The site on the DUF6968 domain-containing protein from Phenylobacterium posed a problem of mixed chemistry: a nanobody had to cover nonpolar side chains on helices, strands and loops while accommodating the polar and charged groups among them. Every structure and binding outcome described here came from computation, not experiment.

The target sequence was: MTTPAIAERIFESPDGPVRLQIFPPQPDGQDWRCDYEIEGLSGEGQGHGMGVDGLQALYNALQGAHIKLLMSEHGRTGRLTWLEQTDLTLPLPAYLTADDVRASPPV

The starting nanobody was: QVQLQESGGGLVQAGGSLRLSCAASGNTSSIDDVGWYRQAPGKEREFVAGIIYGFPIYADSVKGRFTISRDNAKNTVYLQMNSLKPEDTAVYYCAAIDRIRPRTYWGQGTQVTVSS

A model of the two together, with the target as the first chain:
């Protein structure tokens, strides 16, 4: 049995919906881990954030997911949207902009 | 505790290339992100390039000219700088970031001077 997601967001893309799911933060040794999955992207859609508590793990998971969405084929070309906007309304590290991420070479 | 040592700076003519290196030592197991910043005289330190959440990311001003890479076996991060312009003249700093117990470790910097 898999643990249910605690939150999700569905994005619009030319190839159909892209779904981000966030799973409950859980203890991982002396730290915490928050898993996420992204369905509808080409390539690897799963990842996680780590933190000293569940809130930091969740925050870092959201940052990692955001970067992965922006670096995707449709994220890079401005064709991935939420509520018909390219601003996906997710966090980034303070020294980056979404345009910096999109403009970088694909991995 | 992490210690960072930059090398590879110097004087180069516009259009030329340099490769910066940043060797890390100490307990690097907690480091999440690595990157390069620069500071020109009279300006604030600015982001240049980083490997952030596993992705190489670049400031718009260096896109297509600079390439960041990492050799994990040597605990070393590189910045290949091509097509250099006088505007790239700055002290370049290596940075290592622990996002969990938030801390940024800085090198002492290496001077890059691009003459026209």
């Amino acid at each position: 049995m898999t643990t249910p997601a605690i939150a999700e967001r569905i994005f619009e893309s030319p190839d159909g919906p892209v779904r981000l799911q966030i799973f409950p933060p859980q203890p991982d040794g002396q730290d915490w881990r928050c898993d996420y999955e992204i369905e509808g992207l080409s390539g690897e859609g799963q990842g996680h954030g780590m933190g000293v508590d569940g809130l930091q793990a969740l925050y870092n998971a959201l940052q990692g997911a955001h970067i992965k969405l922006l670096m995707s084929e449709h994220g890079r070309t401005g064709r991935l949207t939420w509520l018909e906007q390219t601003d996906l309304t997710l966090p980034l590290p303070a020294y980056l902009t979404a345009d910096d991420v999109r403009a970088s070479p694909p991995v | 505790q992490v210690q960072l040592q930059e090398s590879g700076g110097g004087l180069v003519q516009a259009g030329g290339s340099l490769r910066l290196s940043c060797a890390a030592s100490g307990n690097t197991s907690s480091i999440d992100d690595v990157g390069w910043y620069r500071q020109a005289p009279g300006k604030e330190r600015e982001f240049v390039a980083g490997i952030i959440y596993g992705f190489p990311i670049y400031a718009d001003s260096v896109k297509g000219r600079f390439t960041i890479s990492r050799d994990n076996a040597k605990n070393t991060v590189y910045l290949q700088m091509n097509s250099l312009k006088p505007e790239d003249t700055a002290v370049y700093y290596c940075a290592a970031i622990d996002r969990i117990r938030p801390r940024t470790y800085w090198g002492q910097g290496t001077q890059v001077t691009v003459s026209s």

Residues were numbered sequentially along each chain, without an antibody numbering scheme. Each trial altered the parent sequence, meaning the best binder up to that point.

The first trial put tyrosine in place of framework Ala59, which grazed target Asp100, and glutamine in place of CDR3 Arg99, which made a backbone hydrogen bond with target Gln56. The pair left the predicted hold far looser. No reliable complex emerged, and neither substitution could be singled out.

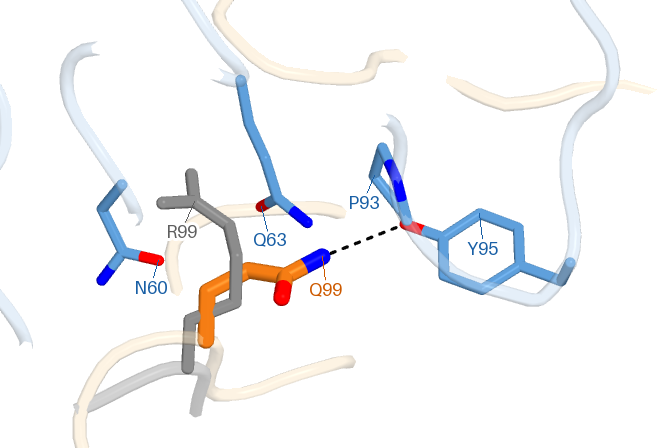
Glutamine in place of Arg99 near target Asn60, Gln63 and Tyr95, with the old side chain gray, the new orange and target residues blue. Here and below, any dashes link polar atoms that lie close in one sampled model; the description keeps to bonds found in a majority of the models.

In CDR2, valine went in place of both Ile52, which lay against target Tyr95 and Leu96, and Pro56, which met target Val107. Predicted binding was stronger, and both substitutions entered the parent sequence. Binder Val52 still touched Tyr95, Val56 only brushed the target, and binder Asp60 gained a backbone hydrogen bond with target Asp100, perhaps because the loop settled differently.

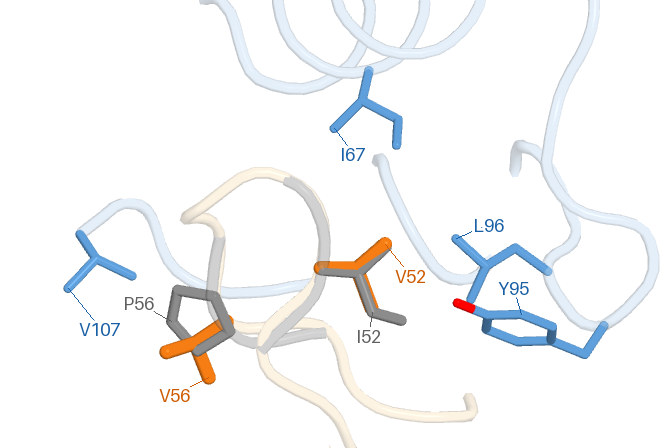
Valine in place of Ile52 and Pro56, near target Tyr95, Leu96 and Val107.

Next came glycine in place of CDR2 Phe55, which covered the target's helical Ile67, Lys68 and Met71, and proline in place of the lightly engaged Val56. The modelled binder fell far short of the parent sequence and found no dependable pose, possibly for want of the ring.

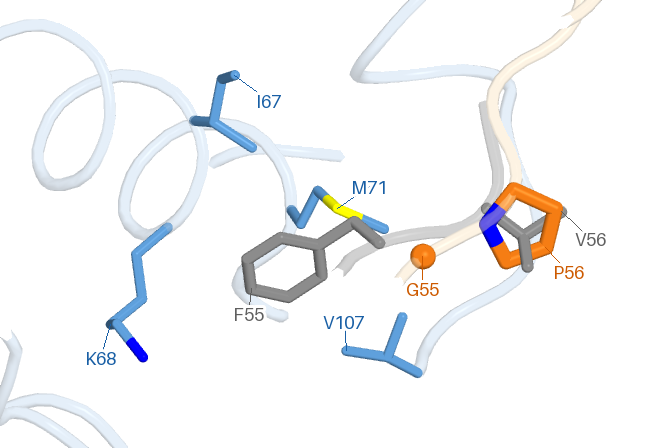
Glycine in place of Phe55 and proline in place of Val56, near target Ile67, Met71 and Val107.

Leucine was tried in place of CDR2 Tyr58, which touched target Pro105 and made a backbone hydrogen bond with target Ser104. The variant was predicted to bind about equally well. Both contacts survived, suggesting that neither required an aromatic ring.

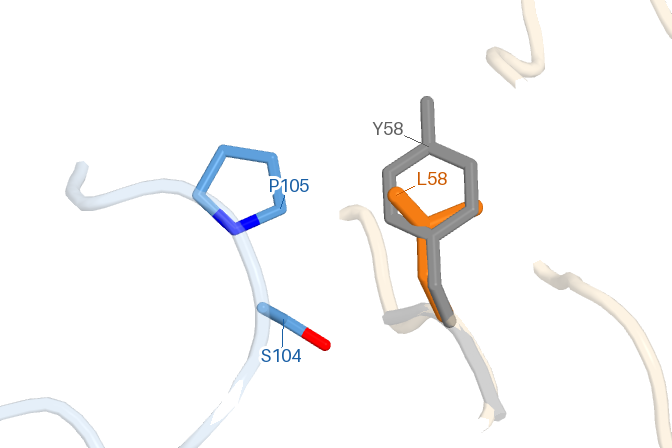
Leucine in place of Tyr58, beside target Ser104 and Pro105.

Tyrosine in place of Val56, which skimmed target Met71, Ser104 and Pro105, accompanied isoleucine in place of CDR3 Arg101, which formed a salt bridge with target Asp31 and touched target Val52. Together they left the computed hold far looser, with no credible pose. Lost charge pairing or added bulk could have been responsible.

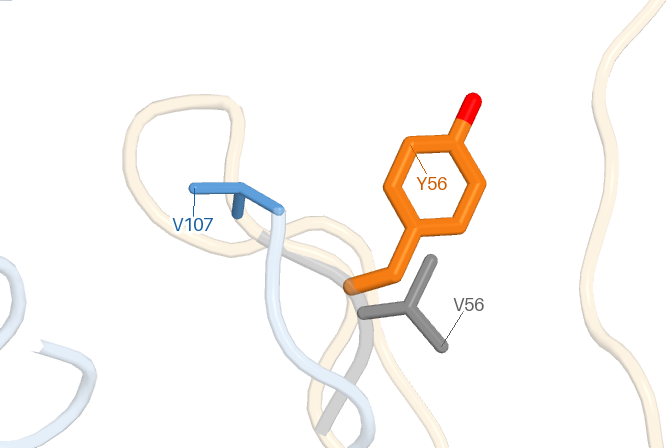
Tyrosine in place of Val56, near target Val107.

Methionine went in place of Phe55, the ring on the target helix. Against the parent sequence, predicted binding was weaker. Methionine reached target Ile67 and Met71 but lost Lys68, so a flexible chain probably covered this surface less well.

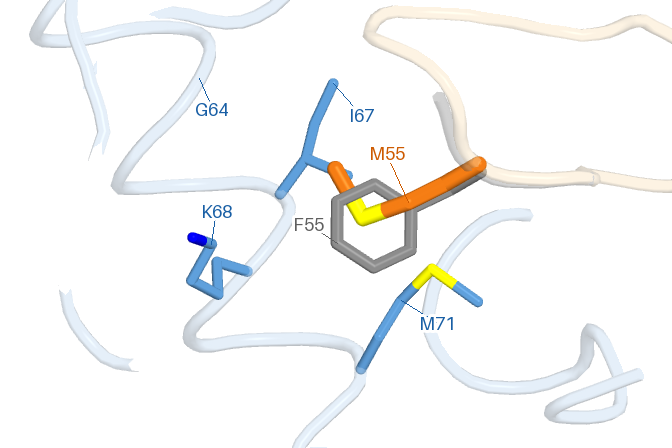
Methionine in place of Phe55, beside target Ile67, Lys68 and Met71.

Alanine in place of CDR2 Tyr53 was combined with isoleucine in place of the salt-bridging Arg101. The tyrosine had hydrogen-bonded to target Gln63 and the Asn60 backbone while resting on target Gln63, Gly64 and Ile67. The modelled binder greatly underperformed the parent sequence and could not be placed reliably, plausibly because both loops had lost contacts.

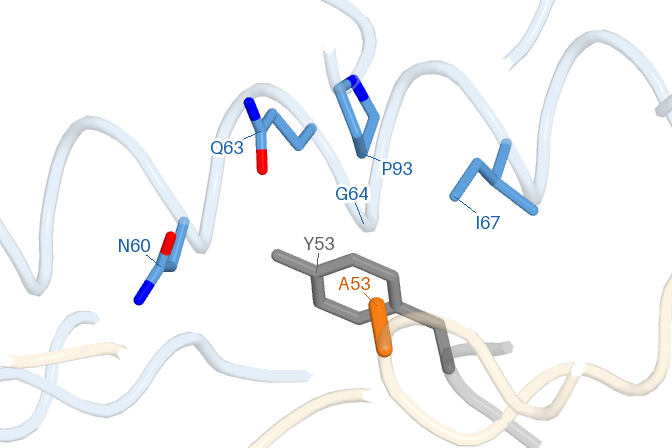
Alanine in place of Tyr53, near target Asn60, Gln63, Gly64 and Ile67.

Tyrosine was then tried in place of Phe55, over target Ile67, Lys68 and Met71. This variant was predicted to bind better and became the parent sequence. The ring kept those contacts and added target Val107, although binder Ile100 lost a backbone hydrogen bond with target Gln56. Longer aromatic reach probably helped.

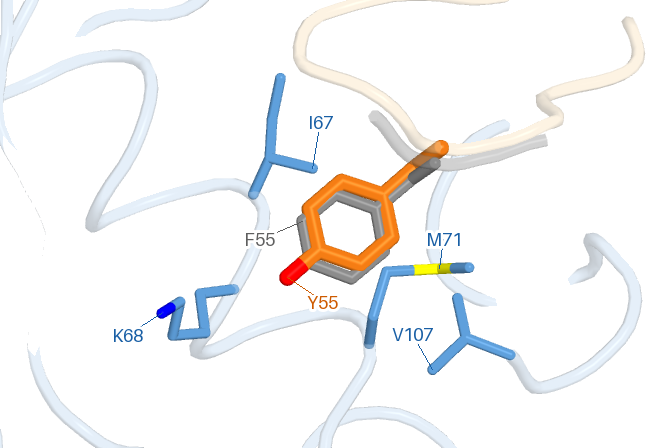
Tyrosine in place of Phe55, beside target Ile67, Lys68, Met71 and Val107.

Another trial put isoleucine in place of binder Val52, by then only grazing the target, and glutamine in place of Tyr53, which lay hydrogen-bonded against the helix. The predicted hold became far looser, with no trustworthy pose. Since the starting design had accommodated Ile52, the missing ring was the likelier cause.

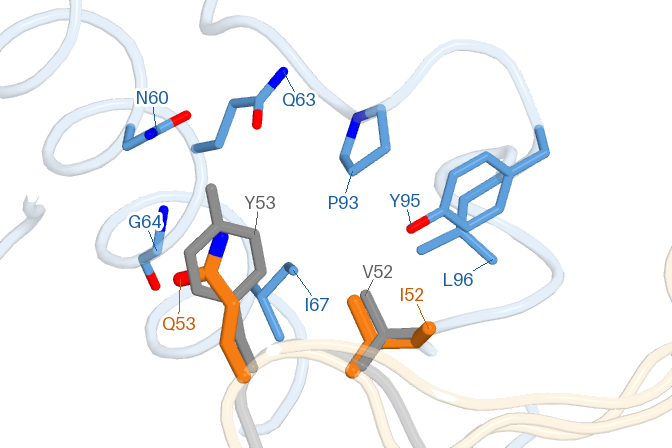
Isoleucine in place of Val52 and glutamine in place of Tyr53, near target Gln63, Ile67 and Tyr95.

Valine went in place of CDR3 Ile97, which leaned on target Tyr95. Computed binding was equivalent to that of the parent sequence. That contact lapsed, as did the bond from binder Arg99 to target Gln56. Possibly in compensation, binder Ile100 paired its backbone with target Val52, and binder Pro102 met target Gln56.

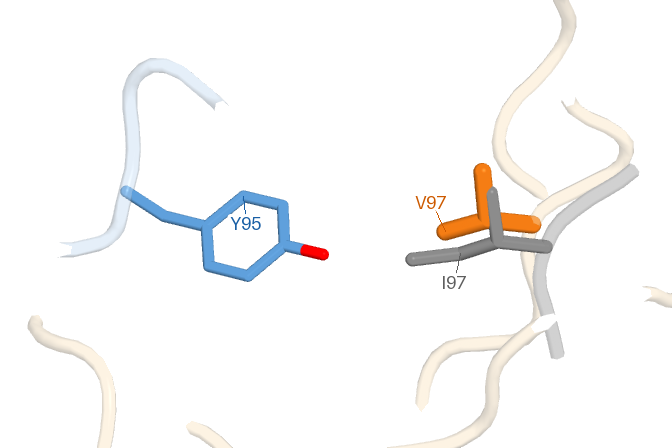
Valine in place of Ile97, beside target Tyr95.

With histidine in place of CDR2 Ile57, which nestled against target Leu96, Asp100 and Val101, the modelled binder underperformed the parent sequence. Histidine bonded to target Ser104, among other new contacts, but it and binder Asp60 no longer engaged target Asp100, and binder Phe47 left target Tyr95. An aliphatic residue seemed better suited to this largely nonpolar patch.

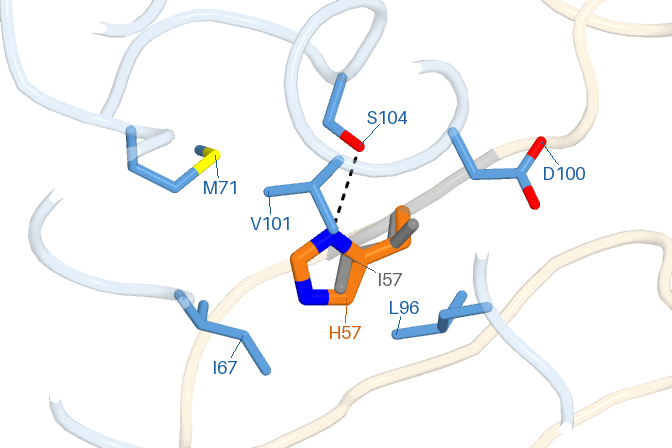
Histidine in place of Ile57, among target Leu96, Asp100, Val101 and Ser104.

Phenylalanine went in place of Tyr53, then hydrogen-bonded to target Asn60 and Gln63. The variant was expected to bind about equally well. The bonds vanished while packing on target Gln63, Gly64 and Ile67 persisted, implying that the ring mattered more than its hydroxyl.

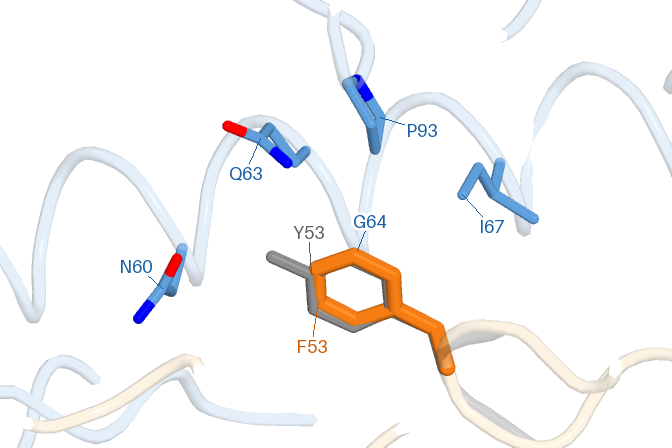
Phenylalanine in place of Tyr53, beside target Asn60, Gln63, Gly64 and Ile67.

Serine in place of Arg101, the partner of target Asp31 and Val52, left the predicted hold far looser. Serine made no salt bridge and scarcely reached target Val52, while binder Arg99 lost its backbone bond with target Asn60. The long, cationic side chain probably anchored CDR3, which would also fit both Ile101 variants.

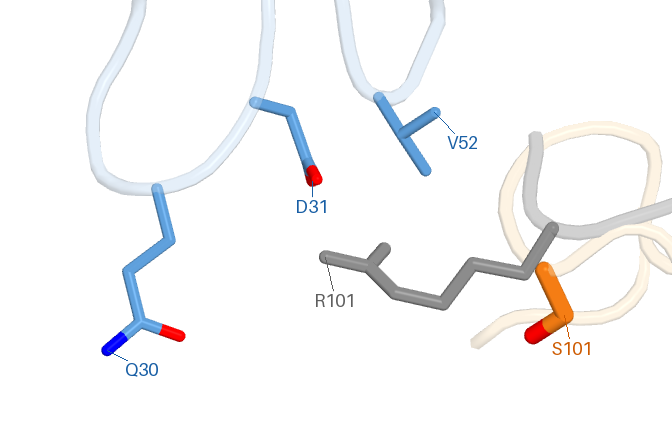
Serine in place of Arg101, near target Gln30, Asp31 and Val52.

Glutamine in place of Ile97, against target Tyr95, gave predicted binding equivalent to that of the parent sequence. Glutamine both touched and hydrogen-bonded to Tyr95, and neighbouring CDR3 contacts rearranged. The cost of desolvating an amide may have cancelled any gain.

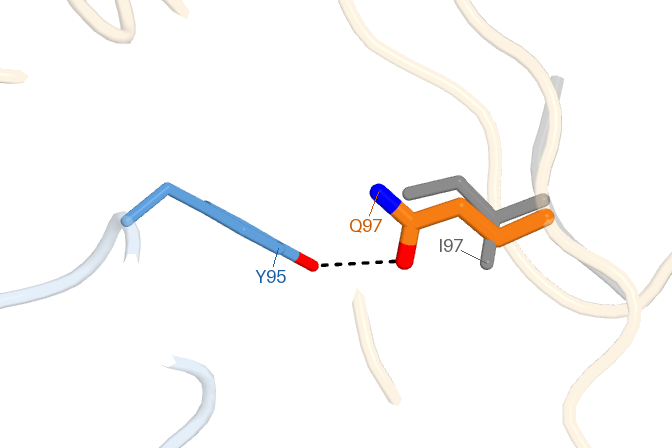
Glutamine in place of Ile97, beside target Tyr95.

With proline alone in place of Val56, which brushed target Met71, Ser104 and Pro105, the modelled binder fell behind the parent sequence. Proline met target Val107, but despite gains elsewhere, binder Tyr53 and Arg99 each lost a hydrogen bond to target Asn60. Its constrained backbone may have shifted how the binder sat.

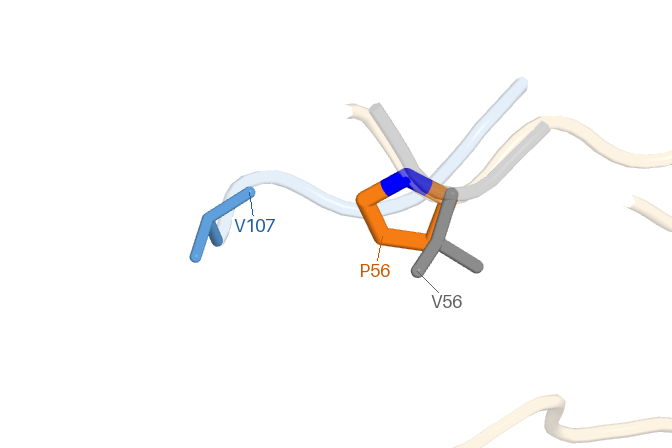
Proline in place of Val56, beside target Val107.

Histidine in place of Ile57, on the target's Leu96 patch, was paired with glutamine in place of Arg99, which had backbone bonds with target Gln56 and Asn60. The variant was predicted to bind far worse and yielded no convincing complex. Histidine alone had cost less, suggesting that losing the arginine added to the damage.

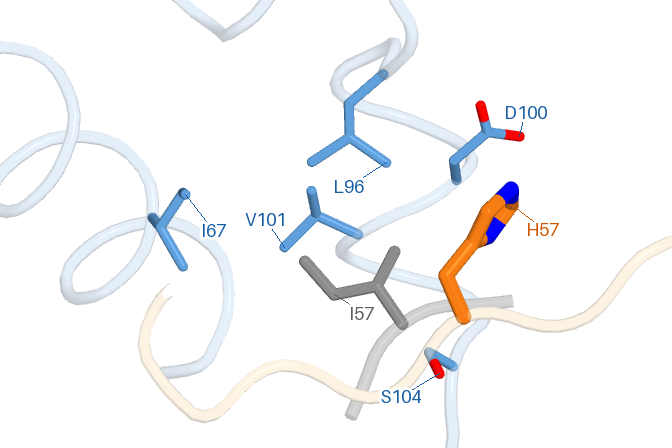
Histidine in place of Ile57, near target Leu96, Asp100 and Val101.

Glutamine in place of Tyr58, beside target Ser104 and Pro105, and tryptophan in place of Ile97, beside target Tyr95, left the computed hold looser. Glutamine preserved the local contacts, whereas tryptophan found no stable partner. Valine had lost the same contact without penalty, so contacts alone did not explain the decline.

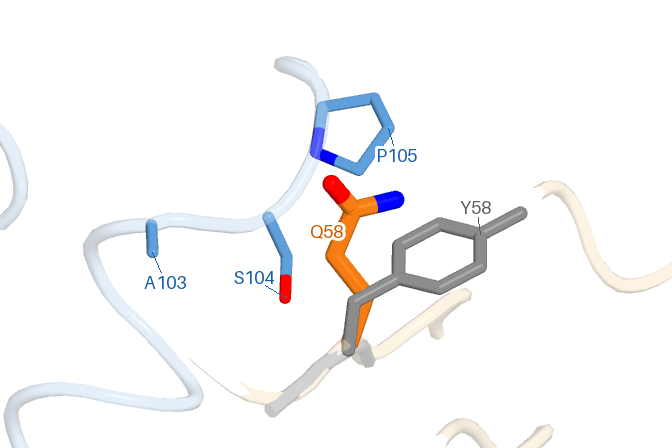
Glutamine in place of Tyr58, beside target Ala103, Ser104 and Pro105.

Threonine went in place of CDR3 Ile100, which rested on target strand residues Met50 and Gly51. Predicted binding was stronger, and the substitution was kept. Threonine retained both contacts, added target Asp31 and paired its backbone with target Val52; binder Pro102 reached target Gln56, while Tyr53 lost a bond to target Asn60. Similar backbone pairing had appeared before without benefit, so a smaller, polar side chain near Asp31 may have mattered.

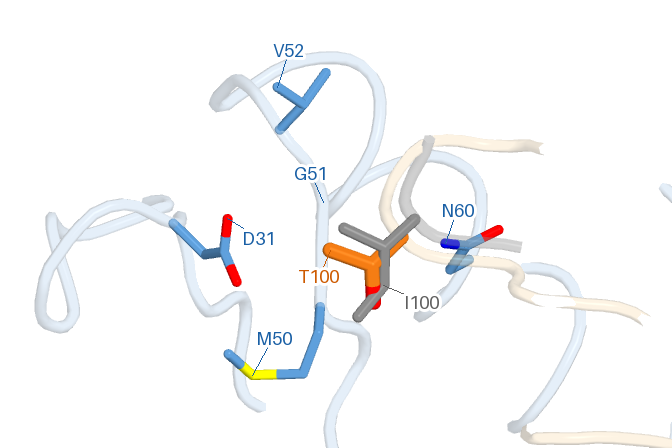
Threonine in place of Ile100, beside target Asp31, Met50, Gly51 and Val52.

The best design overall carried Val52, Tyr55, Val56 and Thr100, had a confidently modelled interface, and was predicted to bind far better than the starting nanobody.

Its sequence was: QVQLQESGGGLVQAGGSLRLSCAASGNTSSIDDVGWYRQAPGKEREFVAGIVYGYVIYADSVKGRFTISRDNAKNTVYLQMNSLKPEDTAVYYCAAIDRTRPRTYWGQGTQVTVSS

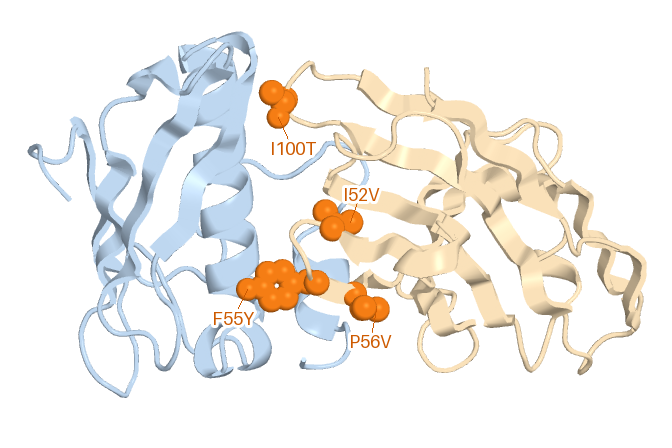
The final complex, with the target pale blue, the binder pale orange and side chains differing from the start as orange spheres.

In the binder's CDR2, the predictions favored aromatic rings at 53 and 55 against the target helix, with tyrosine preferred at 55, valine over proline at 56, and isoleucine at 57 against target Leu96 and Val101. In CDR3, they favored threonine at 100 along the target strand, arginine at 101 opposite target Asp31 and, less certainly, arginine at 99. Binder position 58 tolerated leucine, and 97 valine or glutamine. The predictions argued against removing either ring, placing histidine at 57 or giving up the salt bridge, and extra hydrogen bonds alone did not assure tighter modelled binding.